# Fitting a helical minibinder to a lipocalin-like domain

A protein surface that mixes nonpolar and polar groups poses a chemical dilemma. Covering the nonpolar side chains releases water favorably, but each polar group buried along with them needs a new partner. The site studied here, on a lipocalin-like domain-containing protein from Flavobacteriaceae, is such a surface: its strands present tyrosine, isoleucine, leucine and valine among threonines and lysines, bordered by largely polar loops.

Target sequence: MILSFISCSEKIVGEWNVHKYQITKPGVENITLTNIGTMTFKSNHKGEKNLDYTVLGMQKKDNVSFTWKLTENYITIDSENSDFAKTWIILENKNSSQIWKSTNGENEVQTLELSK

Starting sequence of the 93-residue minibinder: DDEEEREAIYRLFRDYRALFRSADRADAVMDRAAERIEGMKDDEDARLFFRLVKDYLAGEDDEPADIVLENPDLLDVFLAILLEGADIVEENQ

Predicted complex (target, then binder):
Amino acid sequence: MILSFISCSEKIVGEWNVHKYQITKPGVENITLTNIGTMTFKSNHKGEKNLDYTVLGMQKKDNVSFTWKLTENYITIDSENSDFAKTWIILENKNSSQIWKSTNGENEVQTLELSK
Amino acid sequence: DDEEEREAIYRLFRDYRALFRSADRADAVMDRAAERIEGMKDDEDARLFFRLVKDYLAGEDDEPADIVLENPDLLDVFLAILLEGADIVEENQ
């Protein structure tokens, strides 16, 4: 009897380096942050983040756990007090690379790039 | 039809609307929508997609979100339209 447990694990599961977080707004110089920490996605749709970054001279630390829901087209992150707690449109979903894009409703675009 | 998924789509659509504040951006998006409709030929999907984009640019979030929830194949095409709006913002740096 063959019980091949076919792994349907999502490519996002695992620990990722957040190697780029970019904020783009018309008429304003881009803010590009690199290597700001990690996000770990667990197969039970929970996650941990350990992020430390500075925006316009203000340091932010985000070590708050989160939940996530992934479709083919977007990923929703739910977390308390987090710049990343929103729905992201997926541009790239590969085993070693994630590229997501979002907006905050303020005529501005955020790009997130994760790597393993 | 999960309530959480519906809310996530509504929030996404509402937040992206700010990117289409100018008539130039709205016009560019309509031009792209017209091009994509031609690729769909003349079927129900093309009619629904045109209505989706038109209602969205007119300021509706509920009906566009309902359409993509009921027609998941249109979601990919519509998200590409939203991303073109984001590209326009990025090009105007």

The starting binder met the site mainly through helices 1 and 5. Every statement about binding below is a prediction drawn from a modeled interface, so structures and outcomes alike were computed, not measured. Each round altered the best design so far, called the parent. Target residues are identified as such, and all others belong to the binder.

## The edges of the site

In round 1, Ala23→Leu was predicted to be strongly stabilizing for binding. The alanine, in helix 1, had made no consistent contact, whereas leucine reached the target's loop residues Pro26 and Asn107. A longer nonpolar side chain probably filled unused space against the proline ring. Other contacts shifted too: Glu5 gained a hydrogen bond to target Thr76, and Arg25 lost one to target Asn107. This variant became the parent.

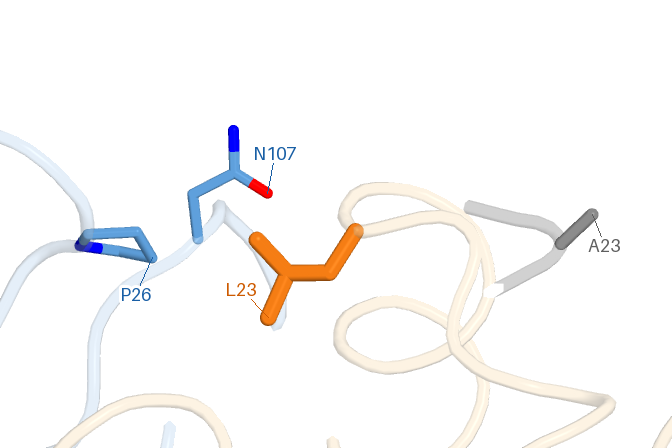
Ala23→Leu near target Pro26 and Asn107, with the old binder laid onto the new pose; in the close-ups, old side chains are gray, new ones orange and target residues blue. Dashes in these pictures mark polar contacts in a single prediction; the text counts only contacts that most of the models share.

Round 2 brought Leu79→Asn, a step backward in predicted binding. The helix 5 leucine had rested against target Asn73 and Tyr74; asparagine touched only the tyrosine, though it added a hydrogen bond to it. Meanwhile, Asp2 lost a salt bridge to target Lys69, and Glu5 lost its hold on target Lys69 and Thr76. In this background the new bond apparently did not repay the losses, and the parent was retained.

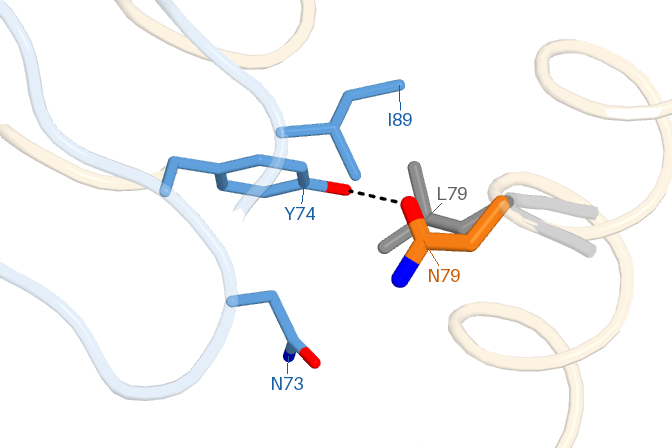
Leu79→Asn with target Asn73, Tyr74 and Ile89.

## Helix 1 and its neighbors

After Glu5→Tyr + Ala8→Gln + Ala18→Tyr in round 3, the modeled interface was much less stable. In the parent, Glu5 had engaged target Lys69 and Thr76, Ala8 had grazed target Thr76 and Thr87, and Ala18 had lain against target Gly105. Larger side chains may have crowded this face of helix 1, but the variant could not be placed reliably, and no single cause could be identified.

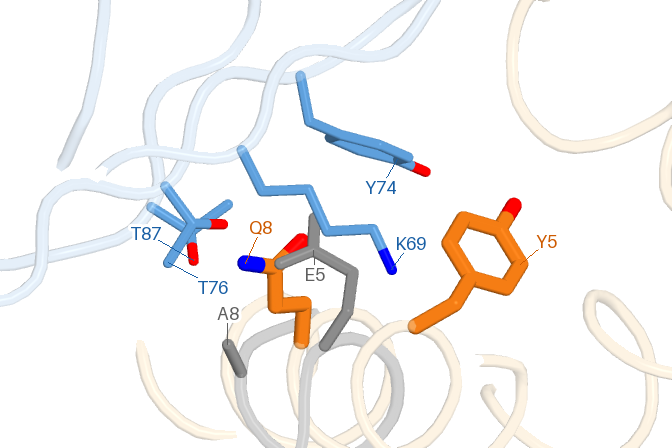
Ala8→Gln and Glu5→Tyr, laid onto the parent's pose, with target Lys69, Tyr74, Thr76 and Thr87.

The complex bearing Leu12→Val + Ser22→Asp + Leu69→Phe, in round 4, was predicted to be far looser than the parent's. Leu12 had spanned target Tyr74, Thr87 and Ile89, Ser22 had hydrogen-bonded to target Asn107, and Leu69, in helix 4, had only brushed target Tyr74. Valine is shorter than leucine and less suited to a helix, but with three substitutions and no dependable structure, that explanation remained conjecture.

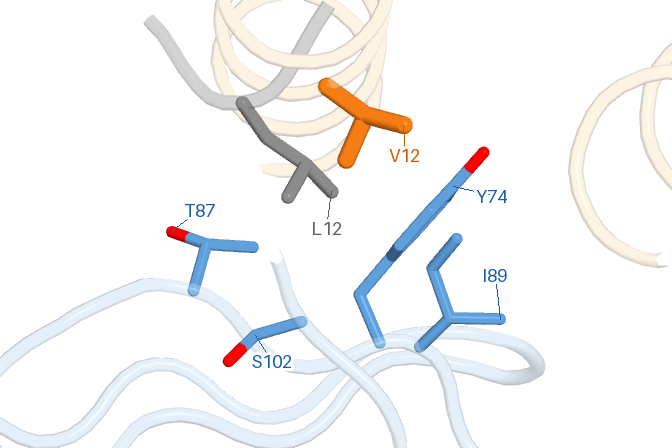
Leu12→Val with target Tyr74, Thr87, Ile89 and Ser102.

Round 5 combined Leu19→Lys + Leu82→Lys + Ala86→Ile, which was computed to be strongly destabilizing. Leu19 had contacted target Thr103 and Asn107, while in helix 5 Ala86 had met target Val109 and Leu82 had lacked a stable partner. Two new charges and a bulkier branched residue could each have disturbed the packing. The binding mode was too uncertain to distinguish among them.

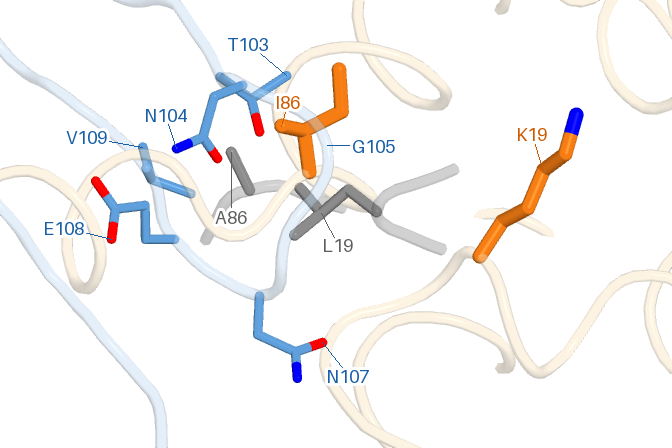
Leu19→Lys and Ala86→Ile, laid onto the parent's pose, with target Thr103, Asn104, Gly105, Asn107, Glu108 and Val109.

In terms of predicted binding, Ser22→Arg in round 6 was a large step backward. Arginine replaced the serine's hydrogen bond to target Asn107 with packing on that loop, a bond to the backbone of target Gly105 and a salt bridge to target Glu106. At the other end of helix 1, however, Asp2 and Glu5 lost the same contacts as in round 2. The long side chain may have shifted the helix, and an exposed salt bridge often repays little because water competes for both charges.

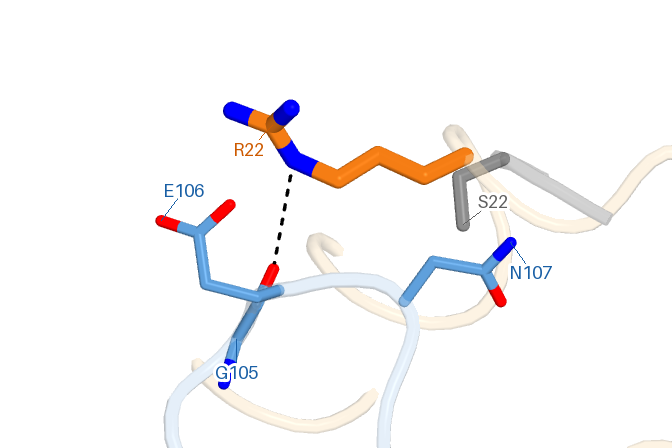
Ser22→Arg with target Gly105, Glu106 and Asn107.

With Asp15→Asn + Tyr16→Phe + Leu79→Asn in round 7, the interface was predicted to be more stable. Asn15 kept the aspartate's contacts with target Thr103 and Asn104, reached target Gly105 and hydrogen-bonded to the backbone of target Thr103. Phe16 added target Ser102 to the tyrosine's partners, target Ile89 and Thr103. Asn79 again bonded to target Tyr74, and Leu82 now met target Ile89.

An amide can donate a hydrogen bond where a carboxylate cannot, and phenylalanine has no hydroxyl to bury, so either helix 1 substitution might have helped. Neither was tested alone, and Asn79 by itself had been unfavorable. All three were carried forward with Leu23 as the new parent.

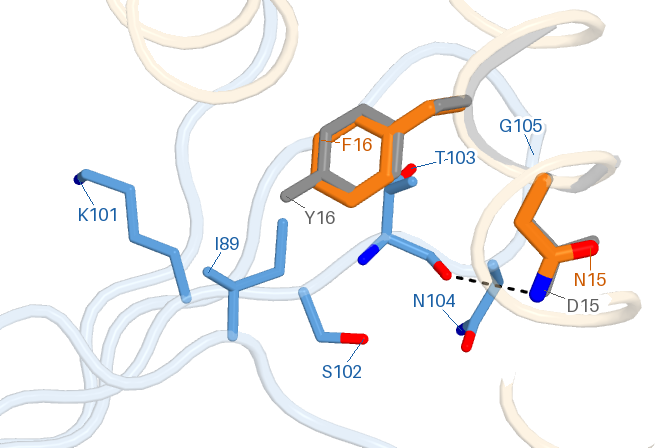
Tyr16→Phe and Asp15→Asn with target Ile89, Lys101, Ser102, Thr103, Asn104 and Gly105.

Round 8 introduced Ile9→Leu + Arg11→Glu + Asn92→Leu, and the complex was expected to be much looser. Position 9 still touched target Tyr74, and position 11 had no lasting contact with either charge. In the terminal loop, Leu92 turned a marginal approach into packing on target Pro26 and a backbone hydrogen bond with target Gly27. Yet the bonds from Glu5 to target Thr76 and from Asn15 to target Thr103 disappeared, suggesting that a peripheral gain came at the expense of helix 1.

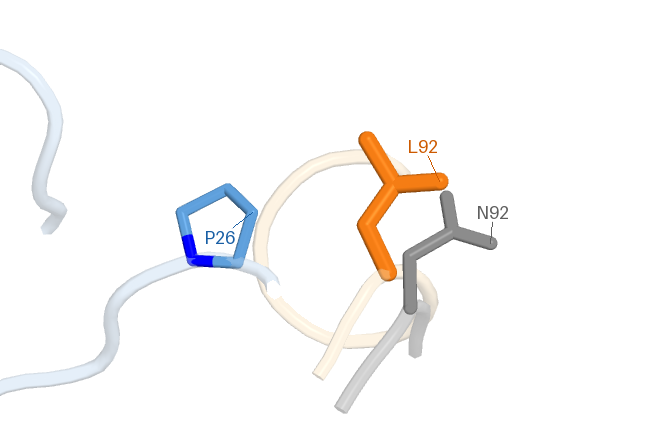
Asn92→Leu beside target Pro26.

In round 9, Leu12→Met + Asp87→Gly + Gln93→Lys was predicted to destabilize binding severely. It altered the leucine lying across target Tyr74, Thr87 and Ile89, and the glutamine that touched target Thr24 and bonded to the backbone of target Lys25. Asp87 had no regular partner, but glycine there could have weakened helix 5. No trustworthy pose emerged to show which mattered.

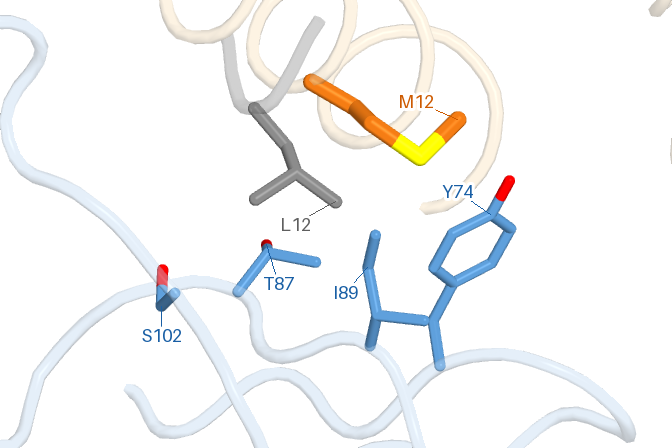
Leu12→Met, laid onto the parent's pose, with target Tyr74, Thr87, Ile89 and Ser102.

## Helix 5 and the strand surface

Round 10 tested Glu90→Tyr, which fell behind the parent in predicted binding. Tyrosine preserved the glutamate's packing on target Thr24 and Val109 and extended it to target Lys25 and Pro26, but could not keep the salt bridge to target Lys101. Although Asp87 took up that lysine, the original charge pairing seemed more valuable than the extra aromatic surface.

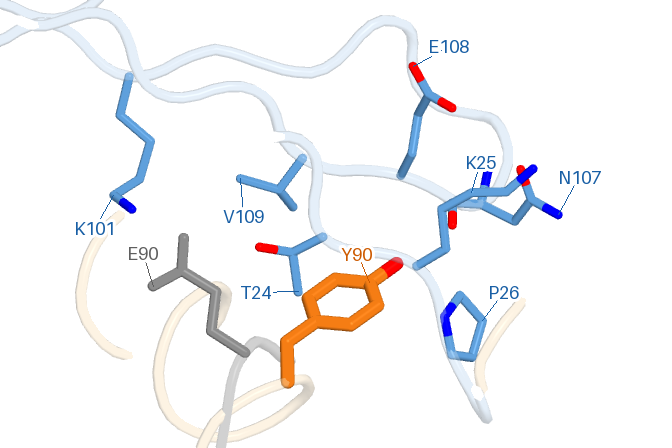
Glu90→Tyr with target Thr24, Lys25, Pro26, Lys101, Asn107, Glu108 and Val109.

After Asp76→Arg in round 11, the modeled interface was about as stable as before. The aspartate had only skimmed target Asn73, and arginine found no persistent partner. The position was probably exposed enough to tolerate either charge, and the parent was kept.

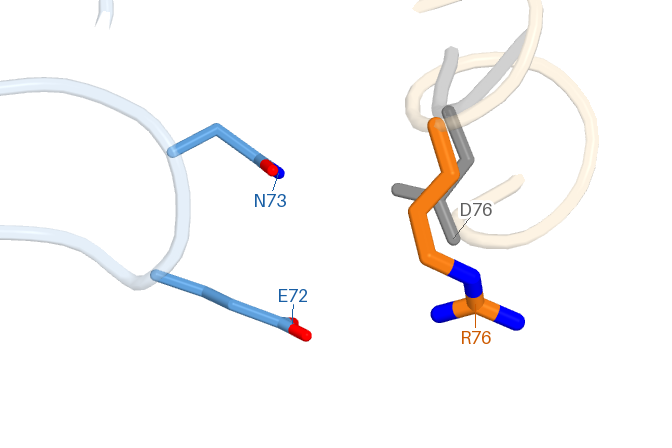
Asp76→Arg with target Glu72 and Asn73.

The complex with Leu83→Arg, in round 12, was predicted to be far looser. Leucine had fitted against target Ile89, Leu91 and Lys101, of which arginine retained only Leu91, and Glu90 also lost touch with target Val109. A positive charge is likely to be poorly suited to a nonpolar patch flanked by a lysine.

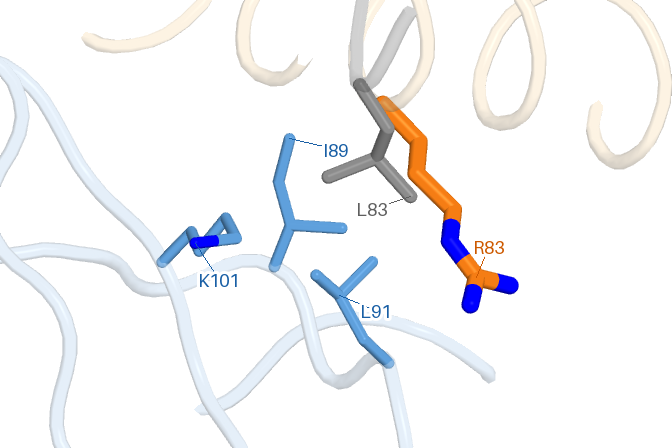
Leu83→Arg with target Ile89, Leu91 and Lys101.

Round 13 joined Glu5→Phe + Leu12→Tyr + Glu90→Asn, with a strongly destabilizing computed result. This removed both the glutamate bonded to target Thr76 and the one paired with target Lys101, while enlarging the side chain over target Tyr74, Thr87 and Ile89. The variant had no well-defined placement. Position 12 was never changed alone, so its apparent preference for leucine remained tentative.

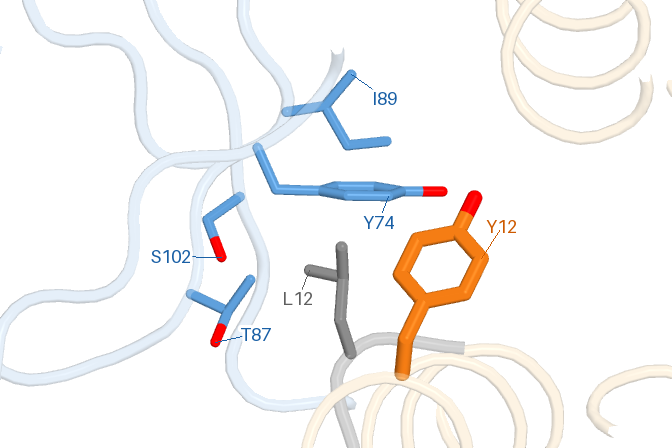
Leu12→Tyr, laid onto the parent's pose, with target Tyr74, Thr87, Ile89 and Ser102.

For predicted binding, Asn79→Phe in round 14 was a large setback. The ring touched target Asn73, Tyr74 and Ile89 but gave up the hydrogen bond to the tyrosine. Leu12 lost contact with target Tyr74 and Ile89, and Glu4 came close to the like-charged target Asp78. Since both leucine and asparagine had been accommodated here, the likeliest problem was bulk that displaced helix 1.

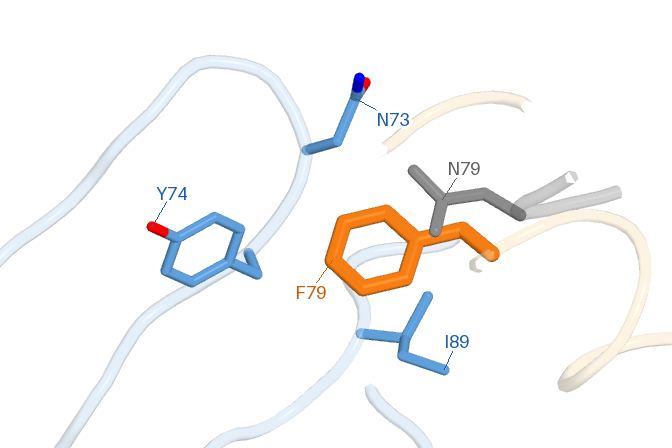
Asn79→Phe with target Asn73, Tyr74 and Ile89.

## Around target Ile89 and Thr103

Following Glu4→Arg + Phe16→His + Leu83→Met in round 15, the interface was predicted to be much less stable. Glu4 had formed a salt bridge with target Lys69, which arginine would be expected to repel. Phe16 and Leu83 had both covered target Ile89, and their replacements were respectively more polar and more flexible. Without a credible pose, these possible costs could not be separated.

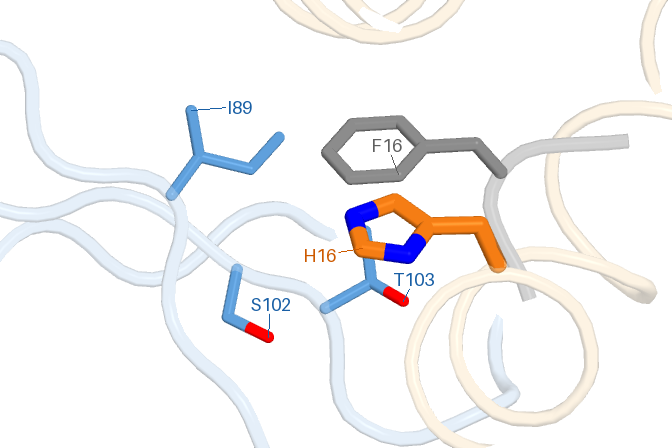
Phe16→His with target Ile89, Ser102 and Thr103.

In round 16, Leu75→Trp + Asn79→Leu + Leu83→Tyr gave a complex expected to be far looser. Trp75 added target Asn73 to the leucine's contact with target Tyr74. Leu79, however, lost the bond to that tyrosine and only grazed target Asn73 and Ile89, while Tyr83 held none of its predecessor's contacts. Leu12 and Phe13 also left target Tyr74. The larger rings may have prevented close seating, though no substitution was isolated.

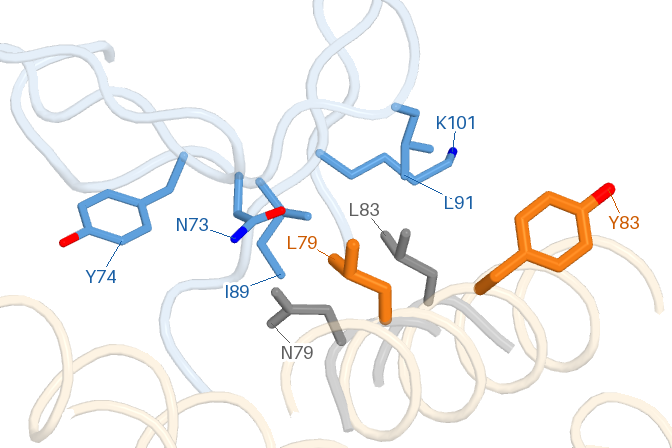
Leu83→Tyr and Asn79→Leu with target Asn73, Tyr74, Ile89, Leu91 and Lys101.

Round 17 made the substitution Asn15→Thr, predicted to be strongly destabilizing. Threonine lost the hydrogen bond to the backbone of target Thr103 and scarcely reached that residue or target Gly105. Phe13 also parted from target Tyr74, and Leu83 from target Lys101. Aspartate and asparagine had both lain against this loop, so threonine's shorter, branched shape probably mattered along with the missing bond.

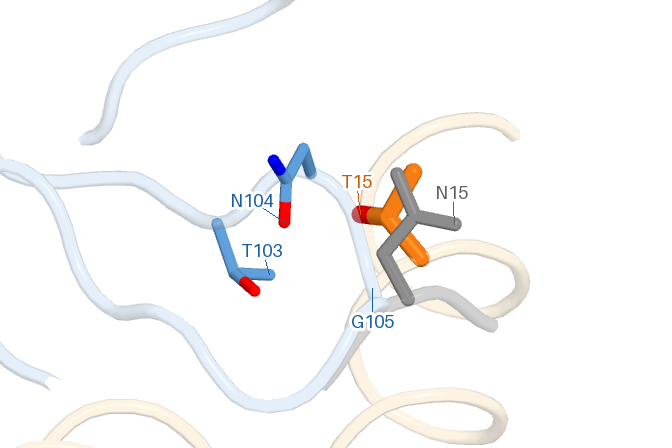
Asn15→Thr with target Thr103, Asn104 and Gly105.

In modeled binding, Phe16→Tyr + Ala86→Met + Glu90→His was a large step down from the parent in round 18. Met86 reached beyond target Val109 to target Lys101, Ser102 and Thr103. Tyr16 kept only a glancing contact with target Thr103, and His90 touched only target Thr24, losing the salt bridge. Tyrosine had packed well at position 16 in earlier designs, so methionine may have intruded on its space, although the combination left this unproven.

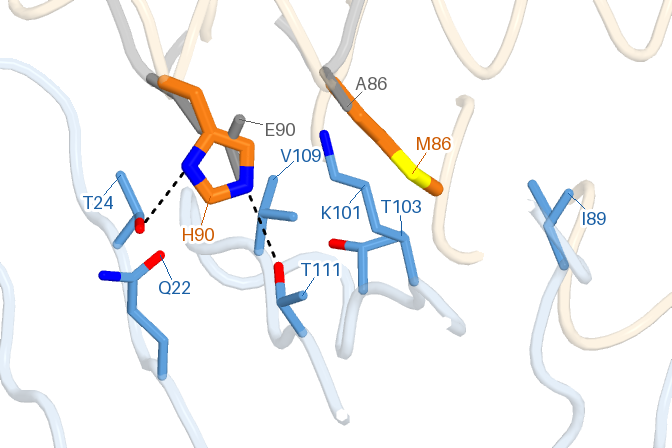
Glu90→His and Ala86→Met with target Gln22, Thr24, Ile89, Lys101, Thr103, Val109 and Thr111.

After Phe16→Leu in round 19, the predicted interface was much less stable. Leucine kept target Thr103 but no longer reached target Ile89 or Ser102. On helix 5, Leu82 lost target Ile89 and Glu90 lost target Val109. Nonpolar character alone was evidently insufficient, and the breadth of a six-membered aromatic ring probably helped to seat both helices.

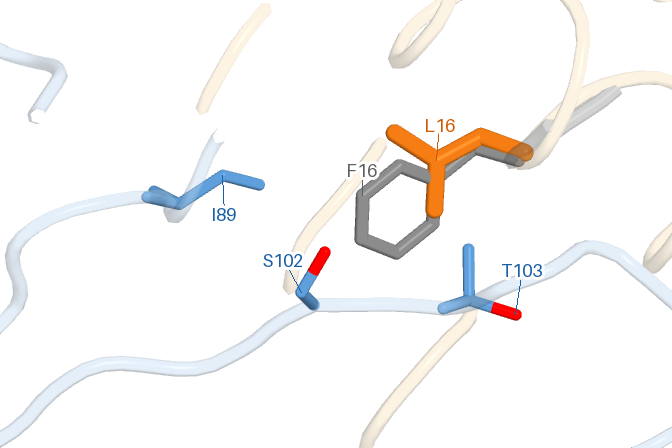
Phe16→Leu with target Ile89, Ser102 and Thr103.

## What the target asks of a binder

The best design overall was that of round 7, carrying Asp15→Asn + Tyr16→Phe + Ala23→Leu + Leu79→Asn. Its interface was modeled with confidence, and its predicted binding was far better than that of the starting design.

Final sequence: DDEEEREAIYRLFRNFRALFRSLDRADAVMDRAAERIEGMKDDEDARLFFRLVKDYLAGEDDEPADIVLENPDLLDVFNAILLEGADIVEENQ

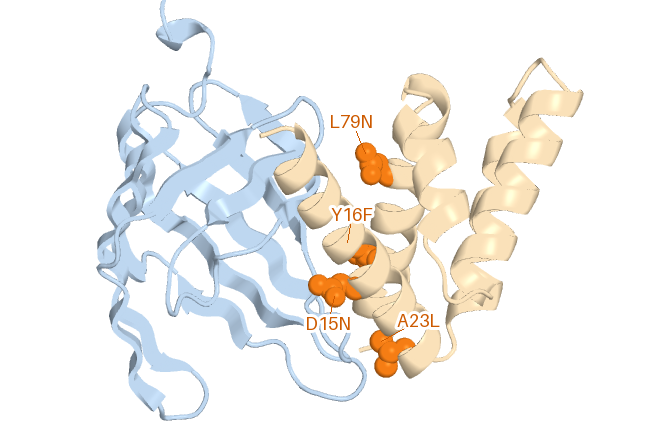
The whole final complex, with the target in pale blue, the binder in pale orange and the side chains that differ from the start as orange spheres.

The predictions favored a closely fitted nonpolar center over target Ile89, with an aromatic ring at position 16, leucine at 83 and, less certainly, leucine at 12. Leucine at 23, reaching target Pro26 and Asn107, gave the only predicted gain traceable to a single substitution.

Around that center, they favored specific polar partners: asparagine at 15 for the backbone of target Thr103, and glutamate at 90 for target Lys101. Glu4 and Glu5 engaged target Lys69 and Thr76 but were never varied alone. Position 79 suited a modestly sized residue beside target Tyr74, with asparagine succeeding only alongside Asn15 and Phe16. Position 76 accepted either charge.

The predictions disfavored arginine at 22 or 83, an aromatic ring at 79 or 90, threonine at 15 and leucine at 16. Above all, they argued against adding local contacts at the expense of those that held the two helices on the site.